The target was a LuxR-type helix-turn-helix domain-containing protein from Pantoea. Its binding site was a largely helical surface with aromatic, polar and basic side chains.

Target sequence: MELKNRHGQKVSLTTDEISLTWFFMTGMEMNKIADWMALPVHAAYYIKQRLMKKLGVKNNSEFIIWFINYRETSENEKAAQSIPERRVGIIK

The binder was a nanobody, numbered sequentially along its chain, as was the target.

Starting sequence: QVQLQESGGGLVQAGGSLRLSCAASGNINEDIPVGWYRQAPGKEREFVAGIRDDDPLYADSVKGRFTISRDNAKNTVYLQMNSLKPEDTAVYYCAAVDESTSKSYWGQGTQVTVSS

Backbone model:
């Protein structure tokens, strides 16, 4: 899956990296994330480390902020595809 | 097909040191993450330390006391355990994961007993 990292660069996430992102953002602890992914926990930590490097984030807080911005951008792009021109410009 | 064999466990007094080895038979390269786990009687298995390439990872409970390393020529991962405490008493397991297949490989375990 292609998306934009913190620096606006296009990066490609694997299925495991995507799954880990969504589990992490629900507040799930890494040992439980690993259980859901059927992996030993050290493997989940290394997947997260590689993922965070791709995203250009250094810690959990930056990872969470990136995710919030990613969700907003994705939602705005879907809304822009669906919303008539007058609705976006006039109502606000 | 990877087989892992732990060795180096035993009985040691508190404050002592042990070095565990995880020898792999088969194709383990430095890109394959290897981890050490431990399980005390009546407790869940817990993560201790991991290594991928030369990038180690430690559980908070062992930071500064345990050191993980690898010797690629011997296809072996080591866990140097210093300043051992009675709460470090457990069966220690190593595990490897082939990320291309998502298959996990576990050793049989080695007993570490730390007496007070």
């Amino acid at each position: 899956m292609e998306l934009k990292n913190r620096h606006g660069q296009k990066v490609s996430l694997t299925t495991d990296e995507i799954s880990l992102t969504w589990f992490f953002m629900t507040g799930m602890e890494m040992n439980k994330i690993a259980d859901w992914m059927a992996l030993p926990v050290h493997a989940a930590y290394y997947i997260k480390q590689r993922l965070m490097k791709k995203l250009g984030v250094k810690n959990n807080s930056e990872f969470i902020i990136w995710f919030i911005n990613y969700r907003e951008t994705s939602e705005n792009e879907k809304a822009a595809q669906s919303i008539p021109e007058r609705r976006v410009g006039i109502i606000k | 097909q990877v087989q892992l064999q732990e060795s180096g466990g035993g009985l040691v007094q508190a404050g002592g040191s042990l070095r565990l080895s995880c020898a792999a038979s088969g194709n383990i390269n430095e890109d394959i993450p290897v981890g050490w786990y431990r399980q005390a009687p009546g407790k869940e298995r817990e993560f201790v330390a991991g290594i991928r390439d030369d990038d180690p990872l430690y559980a908070d409970s062992v930071k500064g006391r345990f050191t993980i390393s690898r010797d690629n020529a011997k296809n072996t991962v080591y866990l140097q355990m210093n300043s051992l405490k009675p709460e470090d008493t457990a069966v220690y397991y190593c595990a490897a994961v082939d990320e291309s297949t998502s298959k996990s490989y576990w050793g049989q375990g080695t007993q570490v007993t730390v007496s007070s």

All structures and binding outcomes were computed predictions, without experimental support. Initially, the binder's framework met target Pro40, Val41, His42 and Tyr45, while its three CDR loops gathered around His42 and Tyr46 and reached Gln49 and Arg50. Each mutant was compared with the working design, the best found up to that point.

## Mutant 1

Gly35 to Ser was paired with Ser102 to Ile. The Gly35 backbone had hydrogen-bonded to target His42, while Ser102 grazed target Asp16 and Leu39. The predicted effect on binding was a decrease. The mutant could not be placed reliably, and neither swap could be blamed individually.

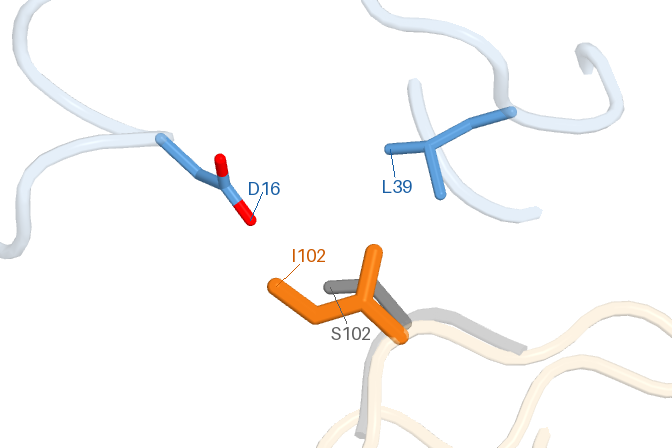
Ser102 to Ile on the earlier pose near Asp16 and Leu39, with the old side chain gray, the new orange and target residues blue. Here and below, any dashes link polar atoms that lie close in one sampled model; the discussion ignores those that don't recur across predictions.

## Mutant 2

Gly50 to Ser altered a CDR2 residue whose backbone hydrogen-bonded to target Tyr46. Predicted binding trailed that of the working design. No dependable pose emerged; even a small side chain may have crowded this close approach.

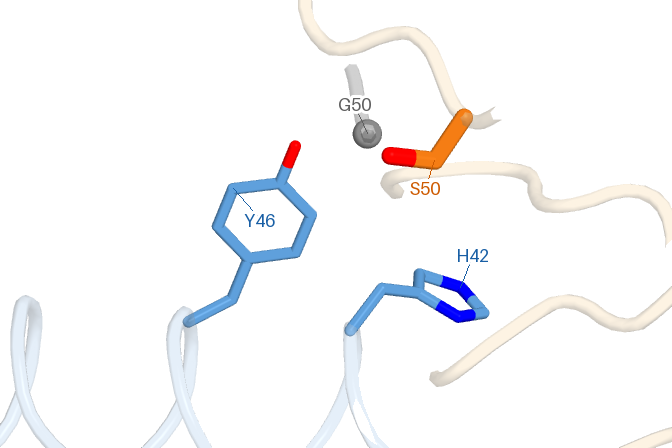
Gly50 to Ser, with target His42 and Tyr46.

## Mutant 3

Pro33 to Leu accompanied Ala95 to Ser. Pro33 had rested against target His42 and Tyr46, its backbone hydrogen-bonding to His42, which Ala95 only brushed. Together the swaps were predicted to weaken binding. The pose was uncertain, and their effects could not be separated.

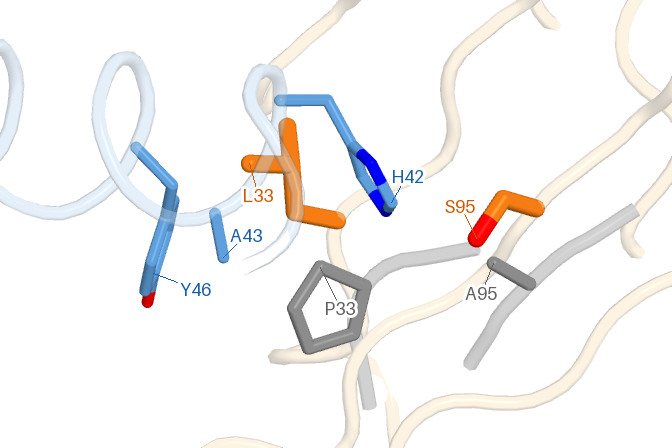
Pro33 to Leu and Ala95 to Ser, with target His42, Ala43 and Tyr46.

## Mutant 4

Pro56 to Asn changed a CDR2 residue at the fringe of target Tyr46. The computed result was a drop in binding, with no reliable pose. So light a contact explained little, although proline may have steadied the loop.

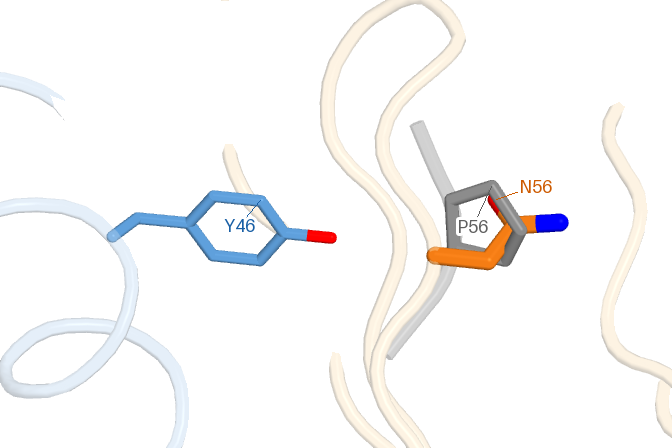
Pro56 to Asn, with target Tyr46.

## Mutant 5

Asp55 to Met replaced a residue that hydrogen-bonded to target Gln49 and, through its backbone, to Tyr46. Modelled binding fell short of the working design's. The mutant's placement was unresolved, but methionine was unlikely to reproduce the polar contact with Gln49.

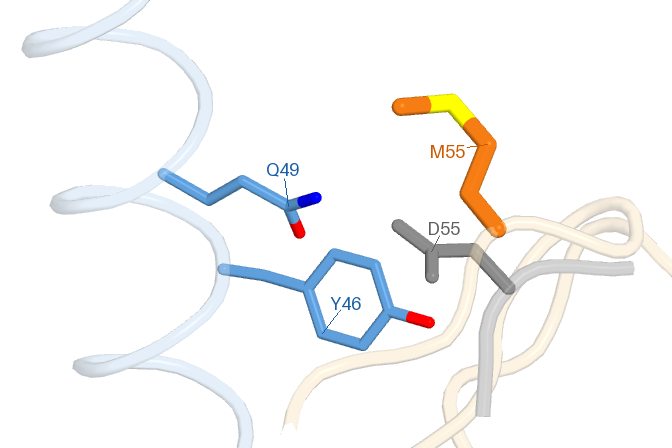
Asp55 to Met, with target Tyr46 and Gln49.

## Mutant 6

Asp53 to Glu lengthened a CDR2 side chain that had no persistent target contact. The swap was predicted to strengthen binding, and the mutant became the working design. Glu53 made no lasting contact either, leaving the gain unexplained.

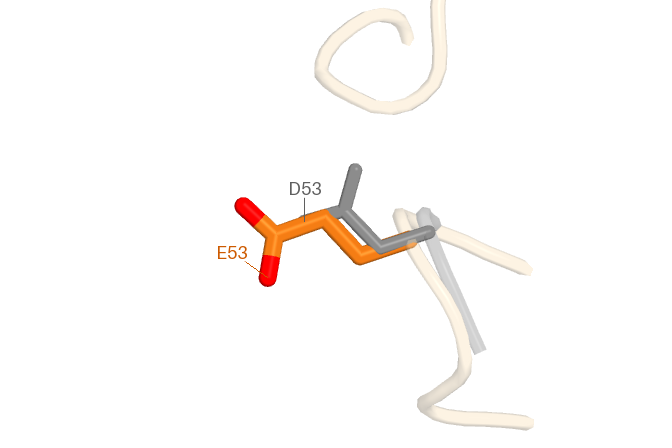
Asp53 to Glu, with no target residue near enough to draw.

## Mutant 7

Pro33 to Tyr put an aromatic ring where proline had nestled against target His42 and Tyr46. The prediction was a large decrease in binding, without a trustworthy pose. As with leucine earlier, a bigger and less constrained residue may have fitted poorly.

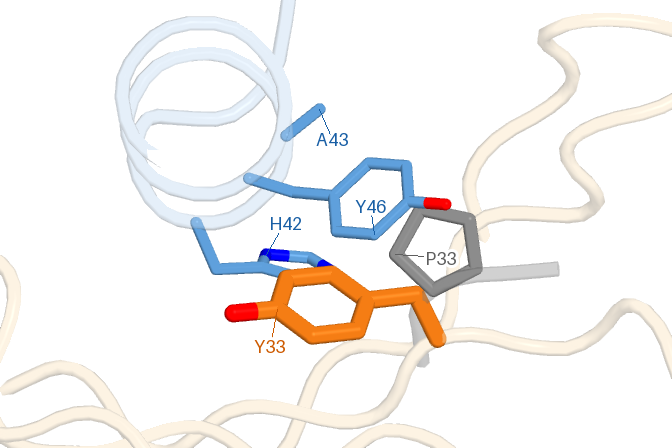
Pro33 to Tyr, with target His42, Ala43 and Tyr46.

## Mutant 8

Ala95 to His enlarged a residue in light contact with target His42. Predicted binding lagged far behind the working design's. No arrangement was convincing; the space beside His42 may have suited a small, nonpolar side chain.

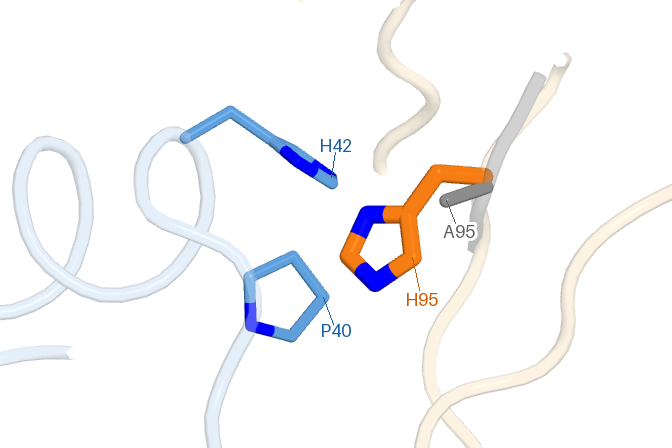
Ala95 to His on the earlier pose, with target Pro40 and His42.

## Mutant 9

Gly35 to Phe was combined with Arg52 to Pro. The Gly35 backbone had hydrogen-bonded to target His42. Arg52 had lain against target Tyr46, bonding to it through its backbone, near the similarly charged Arg50. The pair was predicted to weaken binding greatly. No clear pose resulted, and added bulk, proline's backbone restriction or both could have been responsible.

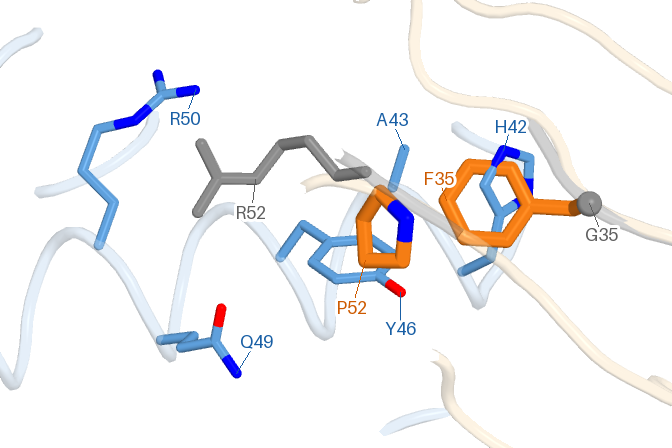
Arg52 to Pro and Gly35 to Phe on the earlier pose, with target His42, Ala43, Tyr46, Gln49 and Arg50.

## Mutant 10

Ser104 to Leu altered a CDR3 residue lying against target Pro40. The computed effect was a steep fall in binding. The complex could not be modelled reliably, perhaps because leucine needed more room than serine.

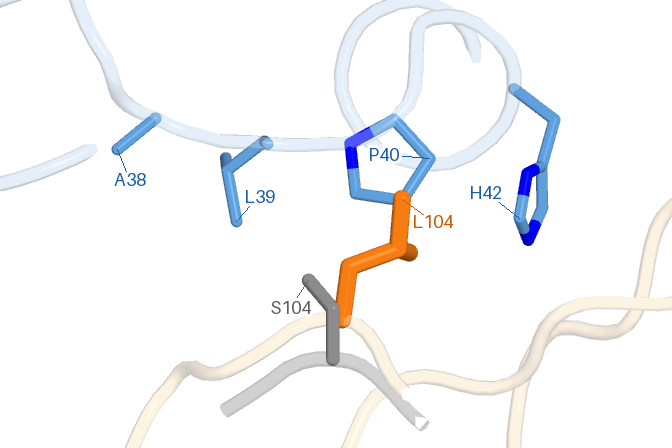
Ser104 to Leu on the earlier pose, with target Ala38, Leu39, Pro40 and His42.

## Mutant 11

Ser102 to Val replaced a residue that by now hydrogen-bonded to target Asp16. Modelled binding was far below that of the working design, and the pose was uncertain. Valine, like isoleucine earlier, lacked a hydroxyl to offer the carboxylate, which may have mattered.

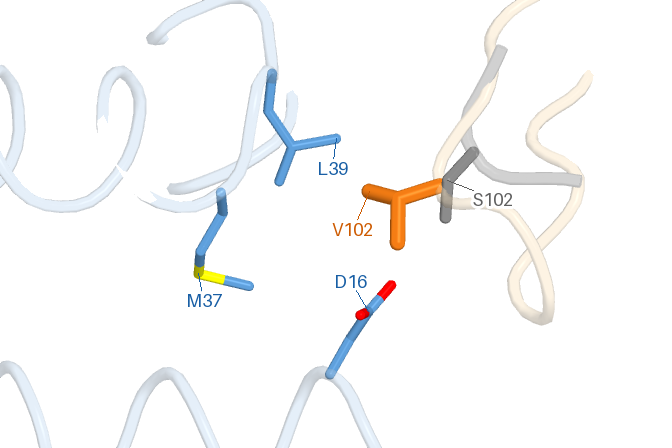
Ser102 to Val, with target Asp16, Met37 and Leu39.

## Mutant 12

Val34 to His came with Ser104 to Asp. Val34 had skimmed target His42, and Ser104 had sat against target Pro40. The swaps were predicted to weaken binding sharply. No credible pose was found, and either the added ring or the added charge may have been poorly accommodated.

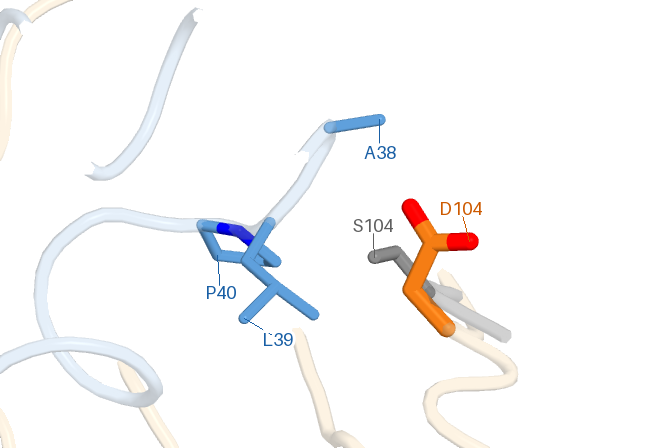
Ser104 to Asp, with target Ala38, Leu39 and Pro40.

## Mutant 13

Glu99 to Ser removed a CDR3 carboxylate that formed a salt bridge with target Arg50. The predicted change was a large loss of binding. The mutant had no dependable placement, suggesting that this arrangement relied on the charge pair.

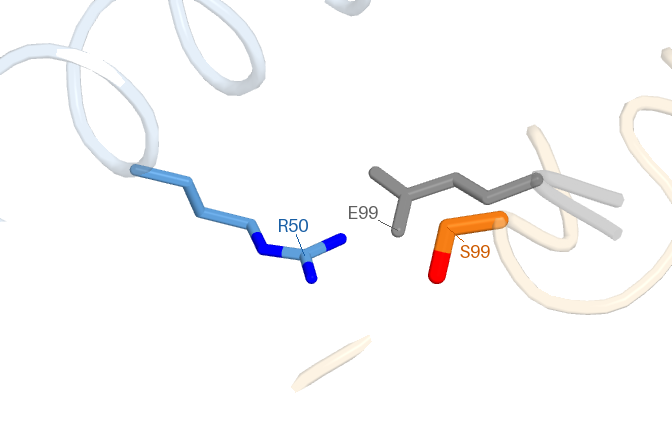
Glu99 to Ser, with target Arg50.

## Mutant 14

Arg52 to Ile replaced the positive residue that lay against target Tyr46, hydrogen-bonded to it through its backbone and approached target Arg50. Predicted binding far surpassed that of the working design, which this mutant replaced.

The pose shifted, and Ile52 settled against target Tyr45. Binder Pro33 also reached Tyr45, Val97 met target Tyr46, and the binder's Asp31 backbone hydrogen-bonded to target Gln49. The backbone bonds from Pro33 and Gly35 to target His42 were lost, as was Tyr37's packing against target Val41. The gain probably came from relieving charge repulsion while supplying a branched hydrophobic side chain suited to an aromatic surface.

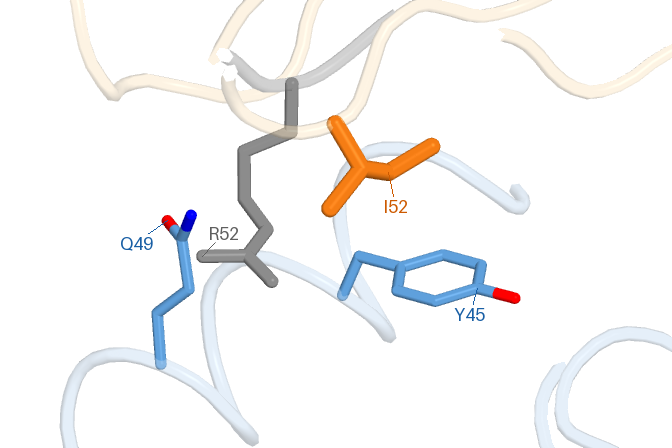
Arg52 to Ile, with the old binder laid onto the new pose beside target Tyr45 and Gln49.

## Mutant 15

Ser104 to Thr added a methyl group to a residue now hydrogen-bonded to target His42. The swap was predicted to weaken binding markedly. Thr104 kept the bond and pressed against His42, but binder Trp106 lost its contact there. Every replacement tried at 104 was larger than serine, consistent with limited room.

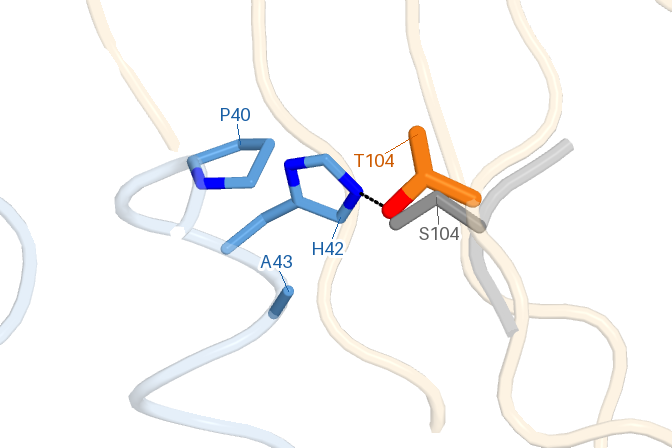
Ser104 to Thr, with target Pro40, His42 and Ala43.

## Mutant 16

Glu99 to Ser was tested in the shifted pose, where glutamate only grazed target Tyr46. The computed effect was a decrease in binding. Serine touched Tyr46 just as lightly, so the contacts did not explain the loss.

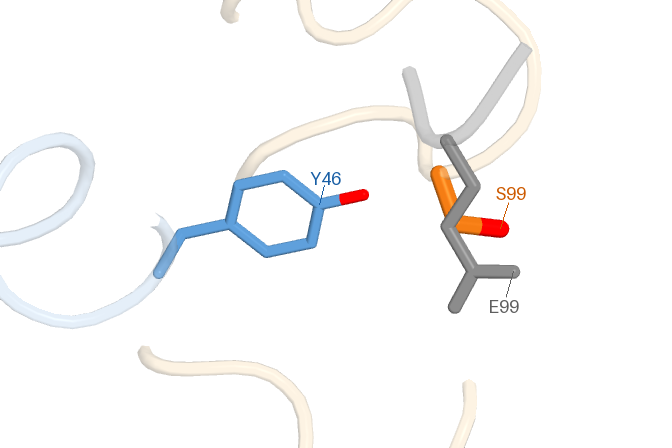
Glu99 to Ser, with target Tyr46.

## Mutant 17

Asn29 to Tyr was paired with Ile52 to Leu. Asn29 had no regular target contact, while Ile52 lay against target Tyr45. Predicted binding exceeded that of the working design, and both swaps were carried forward.

Tyr29 packed against target Tyr46, and Leu52 spanned target Tyr45, Lys48 and Gln49. The binder's Glu30 backbone hydrogen-bonded to Gln49, while Asp55 gained a backbone bond to Tyr45 and a salt bridge with Lys48. Binder Pro33 left target His42 and Tyr46, and Leu57 left Tyr45. Broader coverage of the helix probably helped, although neither swap was tested alone.

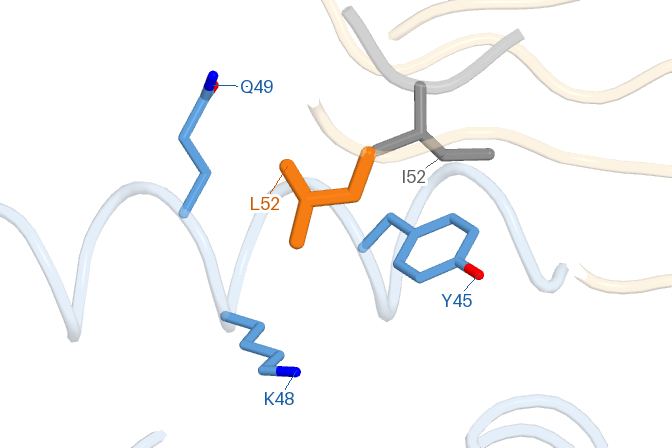
Ile52 to Leu, with target Tyr45, Lys48 and Gln49.

## Mutant 18

Glu99 to Ser was tried in the new working design, where glutamate again formed a salt bridge with target Arg50. The swap was predicted to leave binding essentially unchanged and was not kept. Ser99 rested against target Tyr46. That contact, or the broader interface, may have offset the lost bridge, whose value evidently depended on its surroundings.

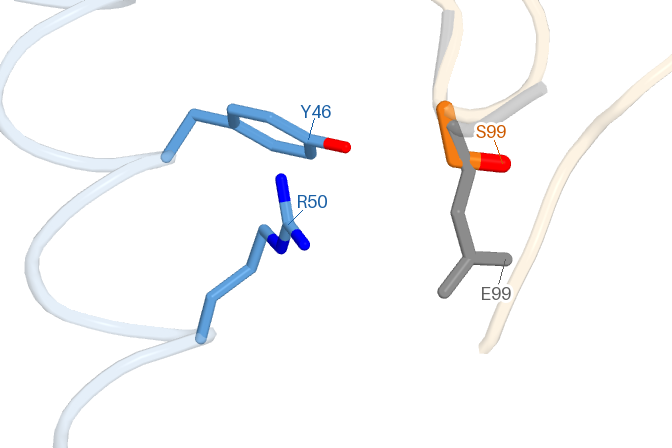
Glu99 to Ser, with target Tyr46 and Arg50.

## The resulting design

Mutant 17 was the best overall, carrying Asn29 to Tyr, Arg52 to Leu (by way of Ile) and Asp53 to Glu. Its predicted binding was far better than the starting design's, although confidence in the interface was moderate.

Final sequence: QVQLQESGGGLVQAGGSLRLSCAASGNIYEDIPVGWYRQAPGKEREFVAGILEDDPLYADSVKGRFTISRDNAKNTVYLQMNSLKPEDTAVYYCAAVDESTSKSYWGQGTQVTVSS

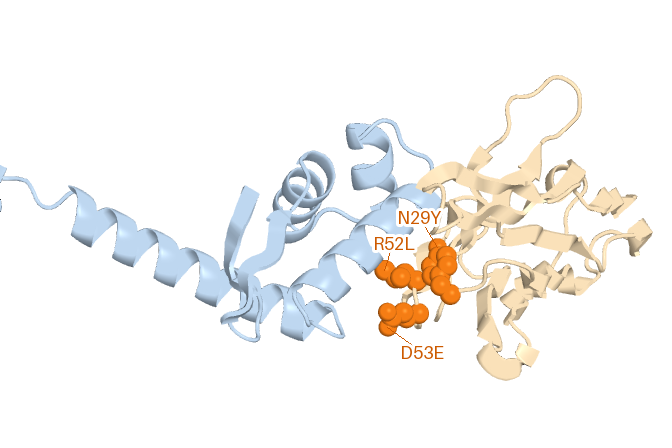
The final complex, with the target pale blue, the binder pale orange and side chains differing from the start as orange spheres.

## What the predictions favored

The predictions favored covering the target's two tyrosines with nonpolar and aromatic side chains: a branched hydrophobic residue at binder position 52 and Pro33 against Tyr45, with Tyr29 and Val97 against Tyr46. Target His42 was enclosed by binder Tyr37, Ala95, Ser104 and Trp106, with hydrogen bonds from Tyr37 and Ser104, while binder Phe47 covered target Val41. The backbones of binder Glu30 and Asp31 bonded to target Gln49. Acidic Asp55 and Glu99 complemented target Lys48 and Arg50, although Glu99 was dispensable in the final design.

The predictions argued against arginine at binder position 52 near this basic patch, and against anything larger than serine at 104. Mostly in the earlier pose, they also disfavored enlarging binder Gly50 or Ala95, replacing Pro33 or Pro56, and putting nonpolar side chains at 55 or 102.